The target is a ubiquitin Mut7-C domain-containing protein from Desulfovibrionaceae: MSSVIHLRAFMDLADTFRKKNWSNPKEVEVQGEITGLELLALLGLPEEMVEVIFVNGKAFTPPLAVLTGGDRVALAPPGVPGPYRVLLGFKKMEG

The starting binder is a 121-residue nanobody: EVQLVESGGGVVQPGGSLRLSCAASGFTVSDYLMSWVRQAPGKGPEWVSSILKNNLARLYADSVKGRFTISRDNSKNTLYLQMNSLRPEDTALYYCARDSDSGYFGLYDVSSQGTLVTVSS

Predicted starting complex, target first:
Amino acid sequence: MSSVIHLRAFMDLADTFRKKNWSNPKEVEVQGEITGLELLALLGLPEEMVEVIFVNGKAFTPPLAVLTGGDRVALAPPGVPGPYRVLLGFKKMEG
Amino acid sequence: EVQLVESGGGVVQPGGSLRLSCAASGFTVSDYLMSWVRQAPGKGPEWVSSILKNNLARLYADSVKGRFTISRDNSKNTLYLQMNSLRPEDTALYYCARDSDSGYFGLYDVSSQGTLVTVSS
Repeated sequence: MSSVIHLRAFMDLADTFRKKNWSNPKEVEVQGEITGLELLALLGLPEEMVEVIFVNGKAFTPPLAVLTGGDRVALAPPGVPGPYRVLLGFKKMEG
Repeated sequence: EVQLVESGGGVVQPGGSLRLSCAASGFTVSDYLMSWVRQAPGKGPEWVSSILKNNLARLYADSVKGRFTISRDNSKNTLYLQMNSLRPEDTALYYCARDSDSGYFGLYDVSSQGTLVTVSS
């Protein structure tokens, strides 16, 4: 029996969902575990459009995110300010 | 040669059901993200549903969620679309497609020719 994740899109990604006539949040049926990259492939979103996937409030890059049924998932585009960017290595110290 | 051949279209009354089949040859259907797309008369293509490789996840257009079910049978190398509670606005040419692994969403490198579904009283 599959279960669902409840997927939210933020900022420009919310506009993308609206253009696709998708609800926000949108339900995605999953069987077991999928990665963030597999989620993006299913959604038809290029990897460069999504910098962070929040899974139940915790931030991951798409290759490192692991998703399963019941998860609350949020997608954030590049350039969203926040401390997660330093923790995840998006904000480098060199210039 | 890589090929997709669909079947199962026809005329059905509102509230009825149909199951579309899409048989693949030349590749293993479970290794790919597979999609159903429809095109109503005088309109552009509308994505309907997708299933991730190895059946890991499924996604539906909001207009069909709860009424349509995408699936595949790996032993028959065949993709299915079960369509229930059909409405006149579901009338369209339905085709299946293999999504490209090029990173460009919505591009597919193999598609079927399509089977007509007509929902009318």

The site includes a target strand from Lys26 to Val30, flanking loops that carry Trp22, Gln31 and Ile34, and a helix bearing Glu38, Ala41, Leu42 and Leu43, followed by another loop. Binder residues 56 to 60, around the end of the second antigen-binding loop (CDR2), lie along the strand. Numbering is sequential along each chain and follows no antibody scheme. Every structure and outcome here is computed, and none rests on a binding measurement.

## Trial 1: positions 56 and 58

What does Leu56Tyr+Arg58Val, in CDR2, do to the starting design?

Result: Predicted binding is greatly reduced, and no reliable pose emerges. In the start, these positions form backbone hydrogen bonds with target Gln31 and Glu29, and Leu56 rests against target Ile34. The new side chains may disturb this pairing, though neither can be singled out.

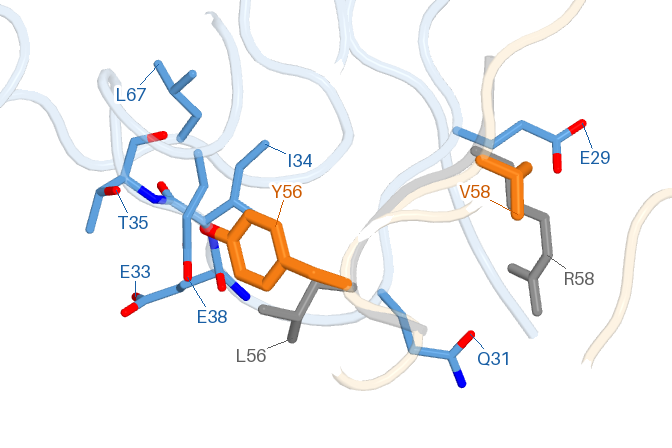
Leu56Tyr+Arg58Val is overlaid on the earlier pose, with old side chains gray, new ones orange, and target residues including Glu29, Gln31 and Ile34 blue. Each close-up shows one of several predicted models, with close polar atoms joined by dashes; only those that persist from model to model count as bonds in the text.

## Trial 2: positions 54 and 56

How does CDR2 respond to Asn54Lys+Leu56Ser?

Result: The variant scores far below the start and cannot be placed with confidence. Binder Asn54 has no steady contact to lose, so a plausible cause is that small, polar serine cannot cover target Ile34 as leucine does. The lysine may also contribute.

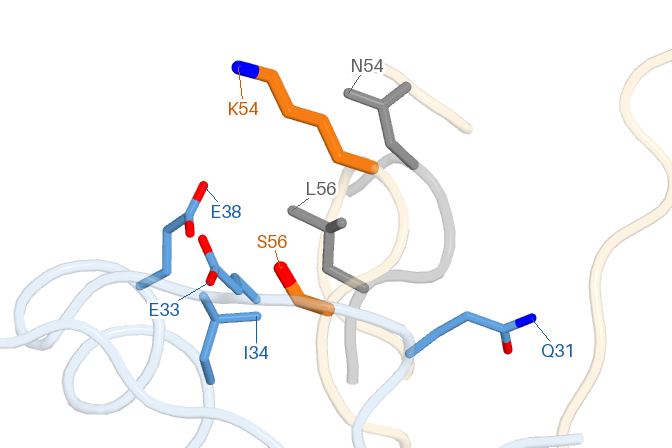
Asn54Lys+Leu56Ser is overlaid on the earlier pose near target Gln31, Ile34 and Glu38.

## Trial 3: position 59

What follows from introducing a charge with Leu59Glu?

Result: The modelled interaction gets much weaker, leaving no dependable pose. Binder Leu59 nestles among target Trp22, Lys26, Val28, Leu42 and Leu43. Burying a carboxylate in this largely hydrophobic patch probably costs more than the nearby lysine can repay.

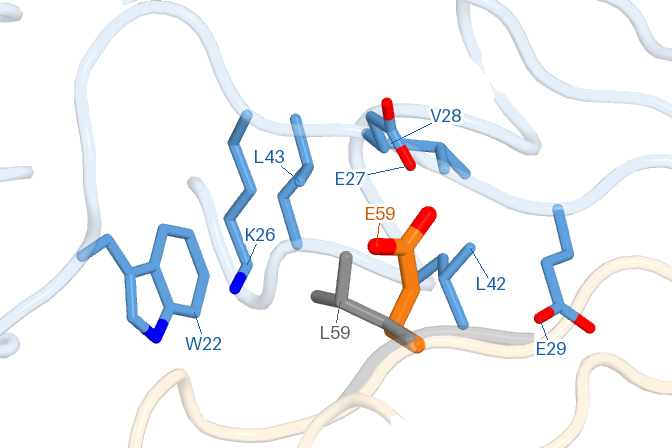
Leu59Glu is overlaid on the earlier pose among target Trp22, Lys26, Val28, Leu42 and Leu43.

## Trial 4: positions 53 and 57

How does the CDR2 pair Lys53Arg+Ala57Gly fare?

Result: It scores far below the start, with its placement uncertain. Binder Lys53 only grazes target Glu38, whereas Ala57 sits against target Val30 and Ile34. Glycine removes that methyl group and loosens the backbone, a likely cost, although the arginine's share is unknown.

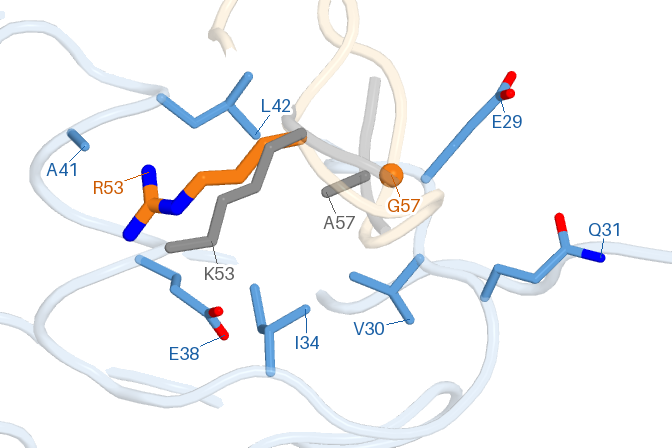
Lys53Arg+Ala57Gly is overlaid on the earlier pose near target Val30, Ile34 and Glu38.

## Trial 5: position 33

What happens when Leu33Gln puts an amide in CDR1?

Result: Predicted binding is improved, and this variant becomes the current lead. Leucine simply leans on target Ala41, while glutamine hydrogen-bonds to the backbone of target Ala41 and Leu42 and lies against Leu42. Its amide seems suited to the exposed backbone near the helix end. Elsewhere, binder Gly103 gains a backbone hydrogen bond with target Leu45, and binder Tyr104 meets target Pro46.

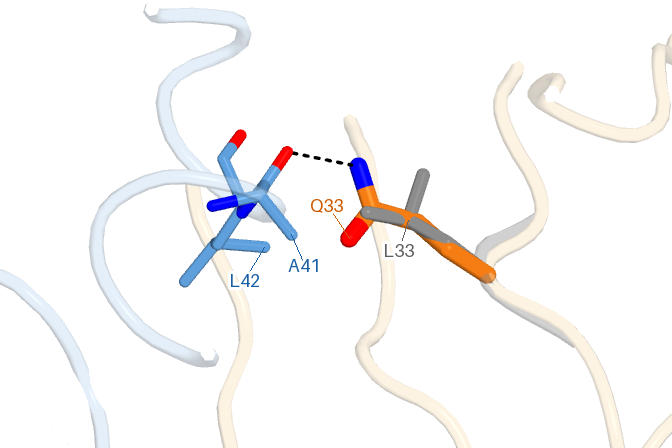
Leu33Gln is shown beside target Ala41 and Leu42.

## Trial 6: positions 33 and 58

How does Gln33Val+Arg58Tyr compare with the current lead?

Result: It is predicted to bind far more weakly and finds no convincing pose. Valine cannot reproduce glutamine's hydrogen bonds to the target helix. Tyrosine also replaces an arginine that, in the current lead, hydrogen-bonds to target Gln31, so either replacement could matter.

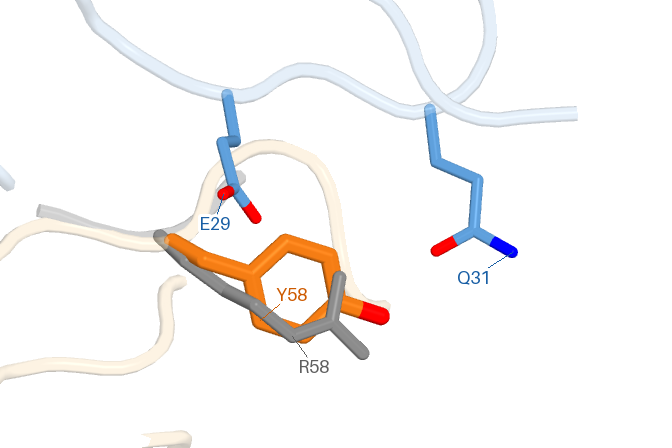
Arg58Tyr is overlaid on the earlier pose beside target Glu29 and Gln31.

## Trial 7: position 58

What is the effect of Arg58Lys, which keeps the positive charge?

Result: Predicted binding is reduced. Lysine retains the backbone pairing with target Glu29 and lies against that residue, but the hydrogen bond to target Gln31 disappears, as does the one between binder Gly103 and target Leu45. Charge alone apparently does not replace arginine in this design.

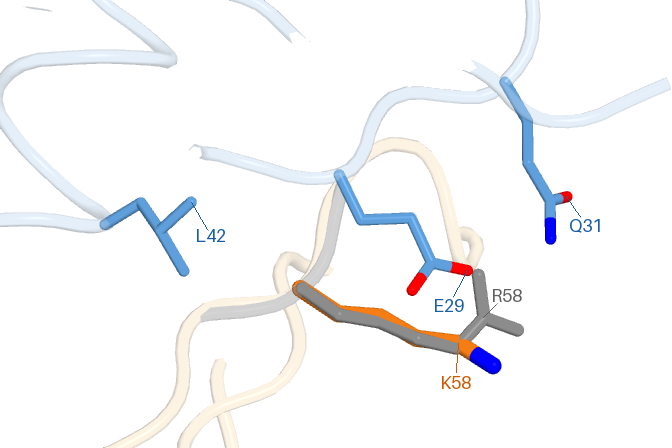
Arg58Lys is shown with target Glu29, Gln31 and Leu42.

## Trial 8: positions 101 and 107

What does Asp101Glu+Leu107Ala do in CDR3?

Result: The modelled interaction gets stronger, and both replacements join Gln33 in the current lead. Neither position has a steady target contact before or after, so the contacts do not explain the gain.

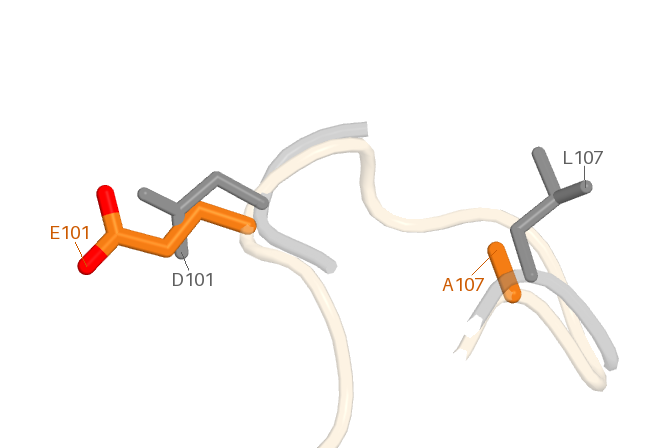
Asp101Glu+Leu107Ala is shown with no target residue close enough to draw.

## Trial 9: positions 51 and 103

How does Ile51Phe+Gly103Lys, enlarging residues in CDR2 and CDR3, turn out?

Result: It scores far below the current lead. Position 51 only brushes target Leu42 with either side chain. Lys103 loses glycine's backbone hydrogen bond with target Leu45 and merely skims target Pro46 and Glu47, while binder Leu52 leaves target Ile34. Glycine may allow a close approach that lysine hinders, but the phenylalanine could also disturb the binder.

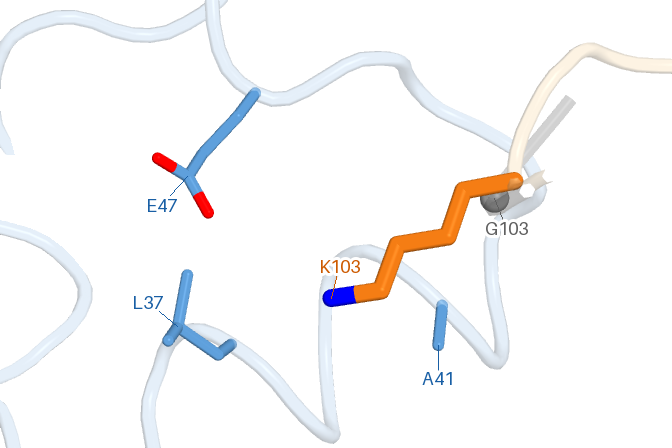
Gly103Lys is shown with target Leu37, Ala41 and Glu47.

## Trial 10: positions 33 and 57

What comes of two aromatic replacements, Gln33Tyr+Ala57Trp?

Result: Predicted binding is sharply reduced, with no trustworthy pose. Tyrosine removes the amide that bonds to target Ala41 and Leu42, and tryptophan is probably too large for alanine's place against target Val30 and Ile34. The two effects cannot be separated here.

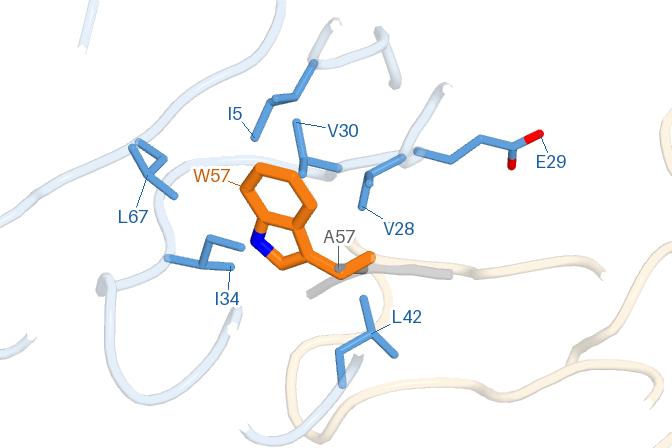
Ala57Trp is overlaid on the earlier pose near target Val28, Val30, Ile34 and Leu42.

## Trial 11: position 33

How does Gln33Thr, exchanging one polar side chain for another, perform?

Result: The variant is predicted to bind more weakly. Threonine makes no steady target contact, giving up the hydrogen bonds to target Ala41 and Leu42. It is probably too short, which suggests that reach matters along with polarity.

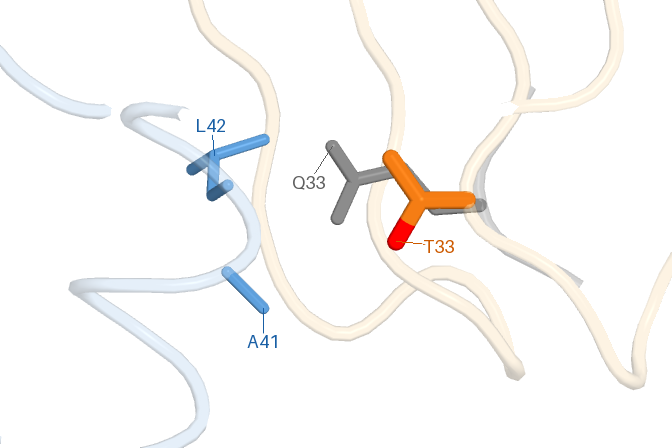
Gln33Thr is shown beside target Ala41 and Leu42.

## Trial 12: positions 58 and 59

What do the adjacent replacements Arg58Lys+Leu59Thr produce?

Result: The modelled interaction gets much weaker. Lys58 keeps the backbone pairing with target Glu29. Thr59 adds a hydrogen bond to the backbone of target Glu27 but no longer reaches target Trp22 or Leu43. Binder Leu52 and Leu56 also leave target Ile34, and binder Asp62 loses its salt bridge with target Lys26. Since Arg58Lys alone costs less in Trial 7, an underfilled hydrophobic patch is a likely contributor.

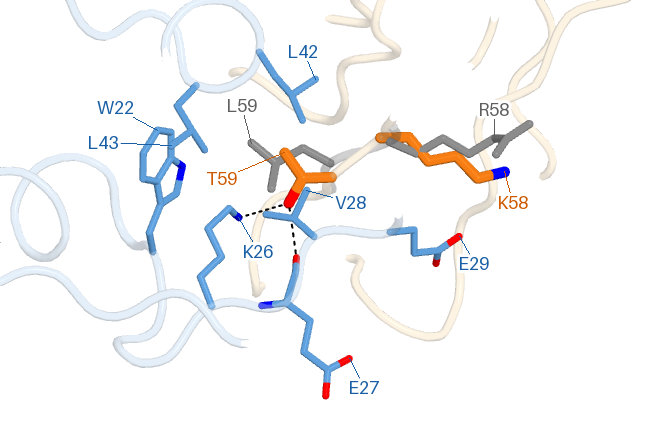
Arg58Lys+Leu59Thr is shown with target Trp22, Lys26 to Glu29, Leu42 and Leu43.

## Trial 13: position 57

What does a larger aliphatic side chain, Ala57Leu, do?

Result: The design scores far below the current lead, and its pose is unresolved. Leucine suits the chemistry of target Val30 and Ile34, which alanine touches, so size is the likely problem. Crowding here could pry the paired backbones apart.

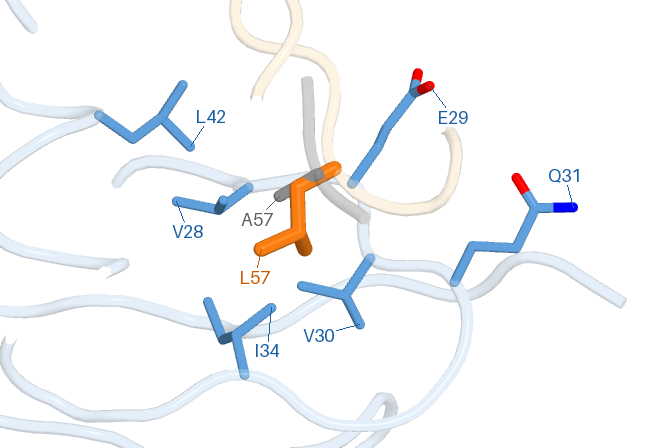
Ala57Leu is overlaid on the earlier pose near target Val30, Ile34 and Leu42.

## Trial 14: position 58

What happens when Arg58Gly removes the side chain?

Result: Predicted binding is greatly reduced, and the binder has no reliable placement. In the current lead, the contact with target Glu29 is a backbone hydrogen bond, which glycine could in principle keep. Its flexibility probably makes the required strand shape harder to hold.

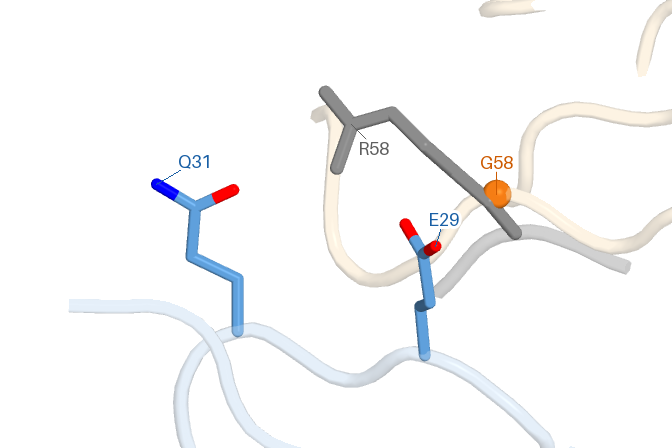
Arg58Gly is overlaid on the earlier pose beside target Glu29 and Gln31.

## Trial 15: positions 29 and 58

How does Val29Phe+Arg58Lys, spanning the binder's CDR1 and CDR2, fare?

Result: It is predicted to bind more tightly and becomes the current lead. Lys58 keeps the backbone bond and lies along target Glu29, while binder position 29 has no steady contact either way. Binder Asn54 gains a hydrogen bond to target Glu38, although binder Gln33, Leu52 and Asp62 lose packing against target Leu42, Ile34 and Trp22, respectively. Because Arg58Lys alone scores lower in Trial 7, Phe29 may help by reshaping the loops, but CDR3 also differs between those trials, so the credit is uncertain.

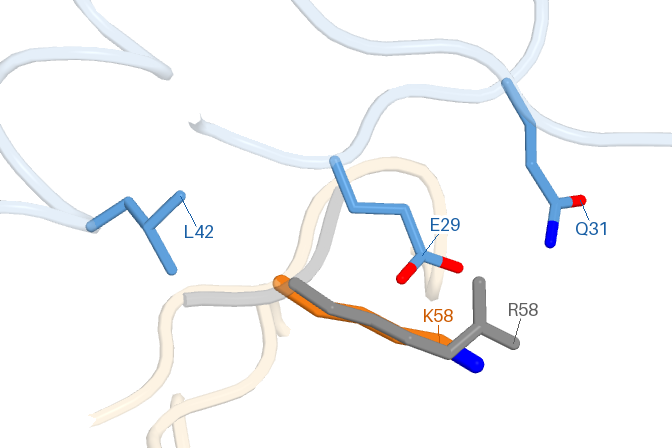
Arg58Lys is shown near target Glu29, Gln31 and Leu42.

## Trial 16: positions 52 and 55

What do two CDR2 glycines, Leu52Gly+Asn55Gly, bring?

Result: The modelled interaction gets weaker. Binder Leu52 rests on target Glu38 and Leu42, whereas glycine hardly reaches Leu42, and position 55 loses its faint touch on target Gln31. Binder Gln33 regains packing against target Leu42, but binder Asn54 and Leu56 lose contact with target Glu38 and Ile34, respectively. Lost surface and a looser loop are both plausible causes.

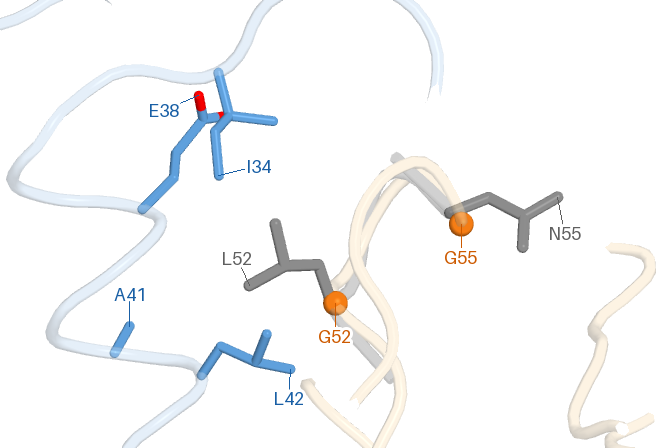
Leu52Gly+Asn55Gly is shown with target Ile34, Glu38, Ala41 and Leu42.

## Trial 17: positions 33 and 56

What is the outcome of Gln33Glu+Leu56Ile, which roughly preserves both sizes?

Result: The variant scores far below the current lead, and its pose shifts. Glu33 only grazes target Ala41, perhaps because a carboxylate cannot donate hydrogen bonds to backbone carbonyls. Ile56 keeps the backbone bond with target Gln31 but leaves target Ile34. Binder Asn54, Asp62 and Gly103 also lose hydrogen bonds to target Glu38, Ser23 and Leu45, respectively. Either replacement could drive the shift.

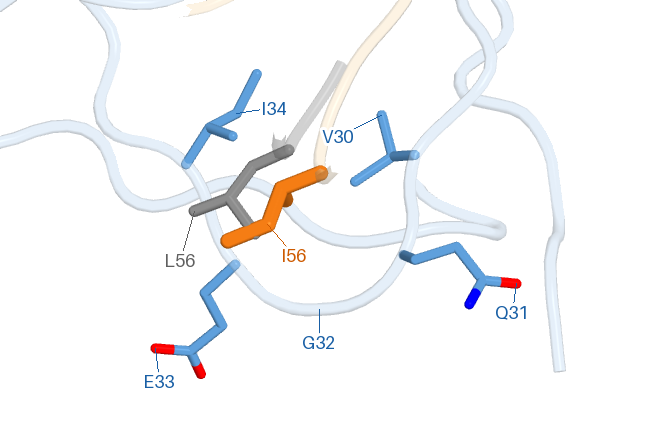
Leu56Ile is shown beside target Val30 to Ile34.

## The final design and its interface

The best design comes from Trial 15 and carries Val29Phe+Leu33Gln+Arg58Lys+Asp101Glu+Leu107Ala: EVQLVESGGGVVQPGGSLRLSCAASGFTFSDYQMSWVRQAPGKGPEWVSSILKNNLAKLYADSVKGRFTISRDNSKNTLYLQMNSLRPEDTALYYCARDSESGYFGAYDVSSQGTLVTVSS

It scores far above the start, and its interface is predicted with confidence.

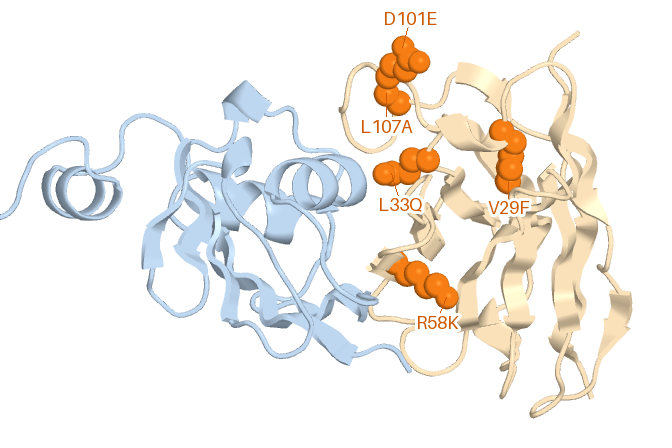
The whole final complex shows the target in pale blue, the binder in pale orange, and side chains that differ from the start as orange spheres.

The predictions favor a binder whose residues 56 to 60 hydrogen-bond along the target strand, with Leu56 against target Ile34, a small Ala57 beside it, and Leu59 filling the patch around target Trp22, Val28 and Leu43. Position 58 does best with arginine or lysine, depending on the rest of the design.

At the target helix, they favor the long, neutral amide of Gln33, supported by Leu52 and Asn54. Binder Gly103, Tyr104 and Phe105 meet the target loop from Gly44 to Pro46, while binder Asp62 and Lys65, neither varied here, form salt bridges with target Lys26 and Glu27.

The predictions disfavor an acidic or small polar residue at binder position 59, bulk at 57, glycine at 58 and a short side chain at 33. Evidence from paired replacements also cautions against adding other glycines to CDR2 or replacing Leu56 or Gly103.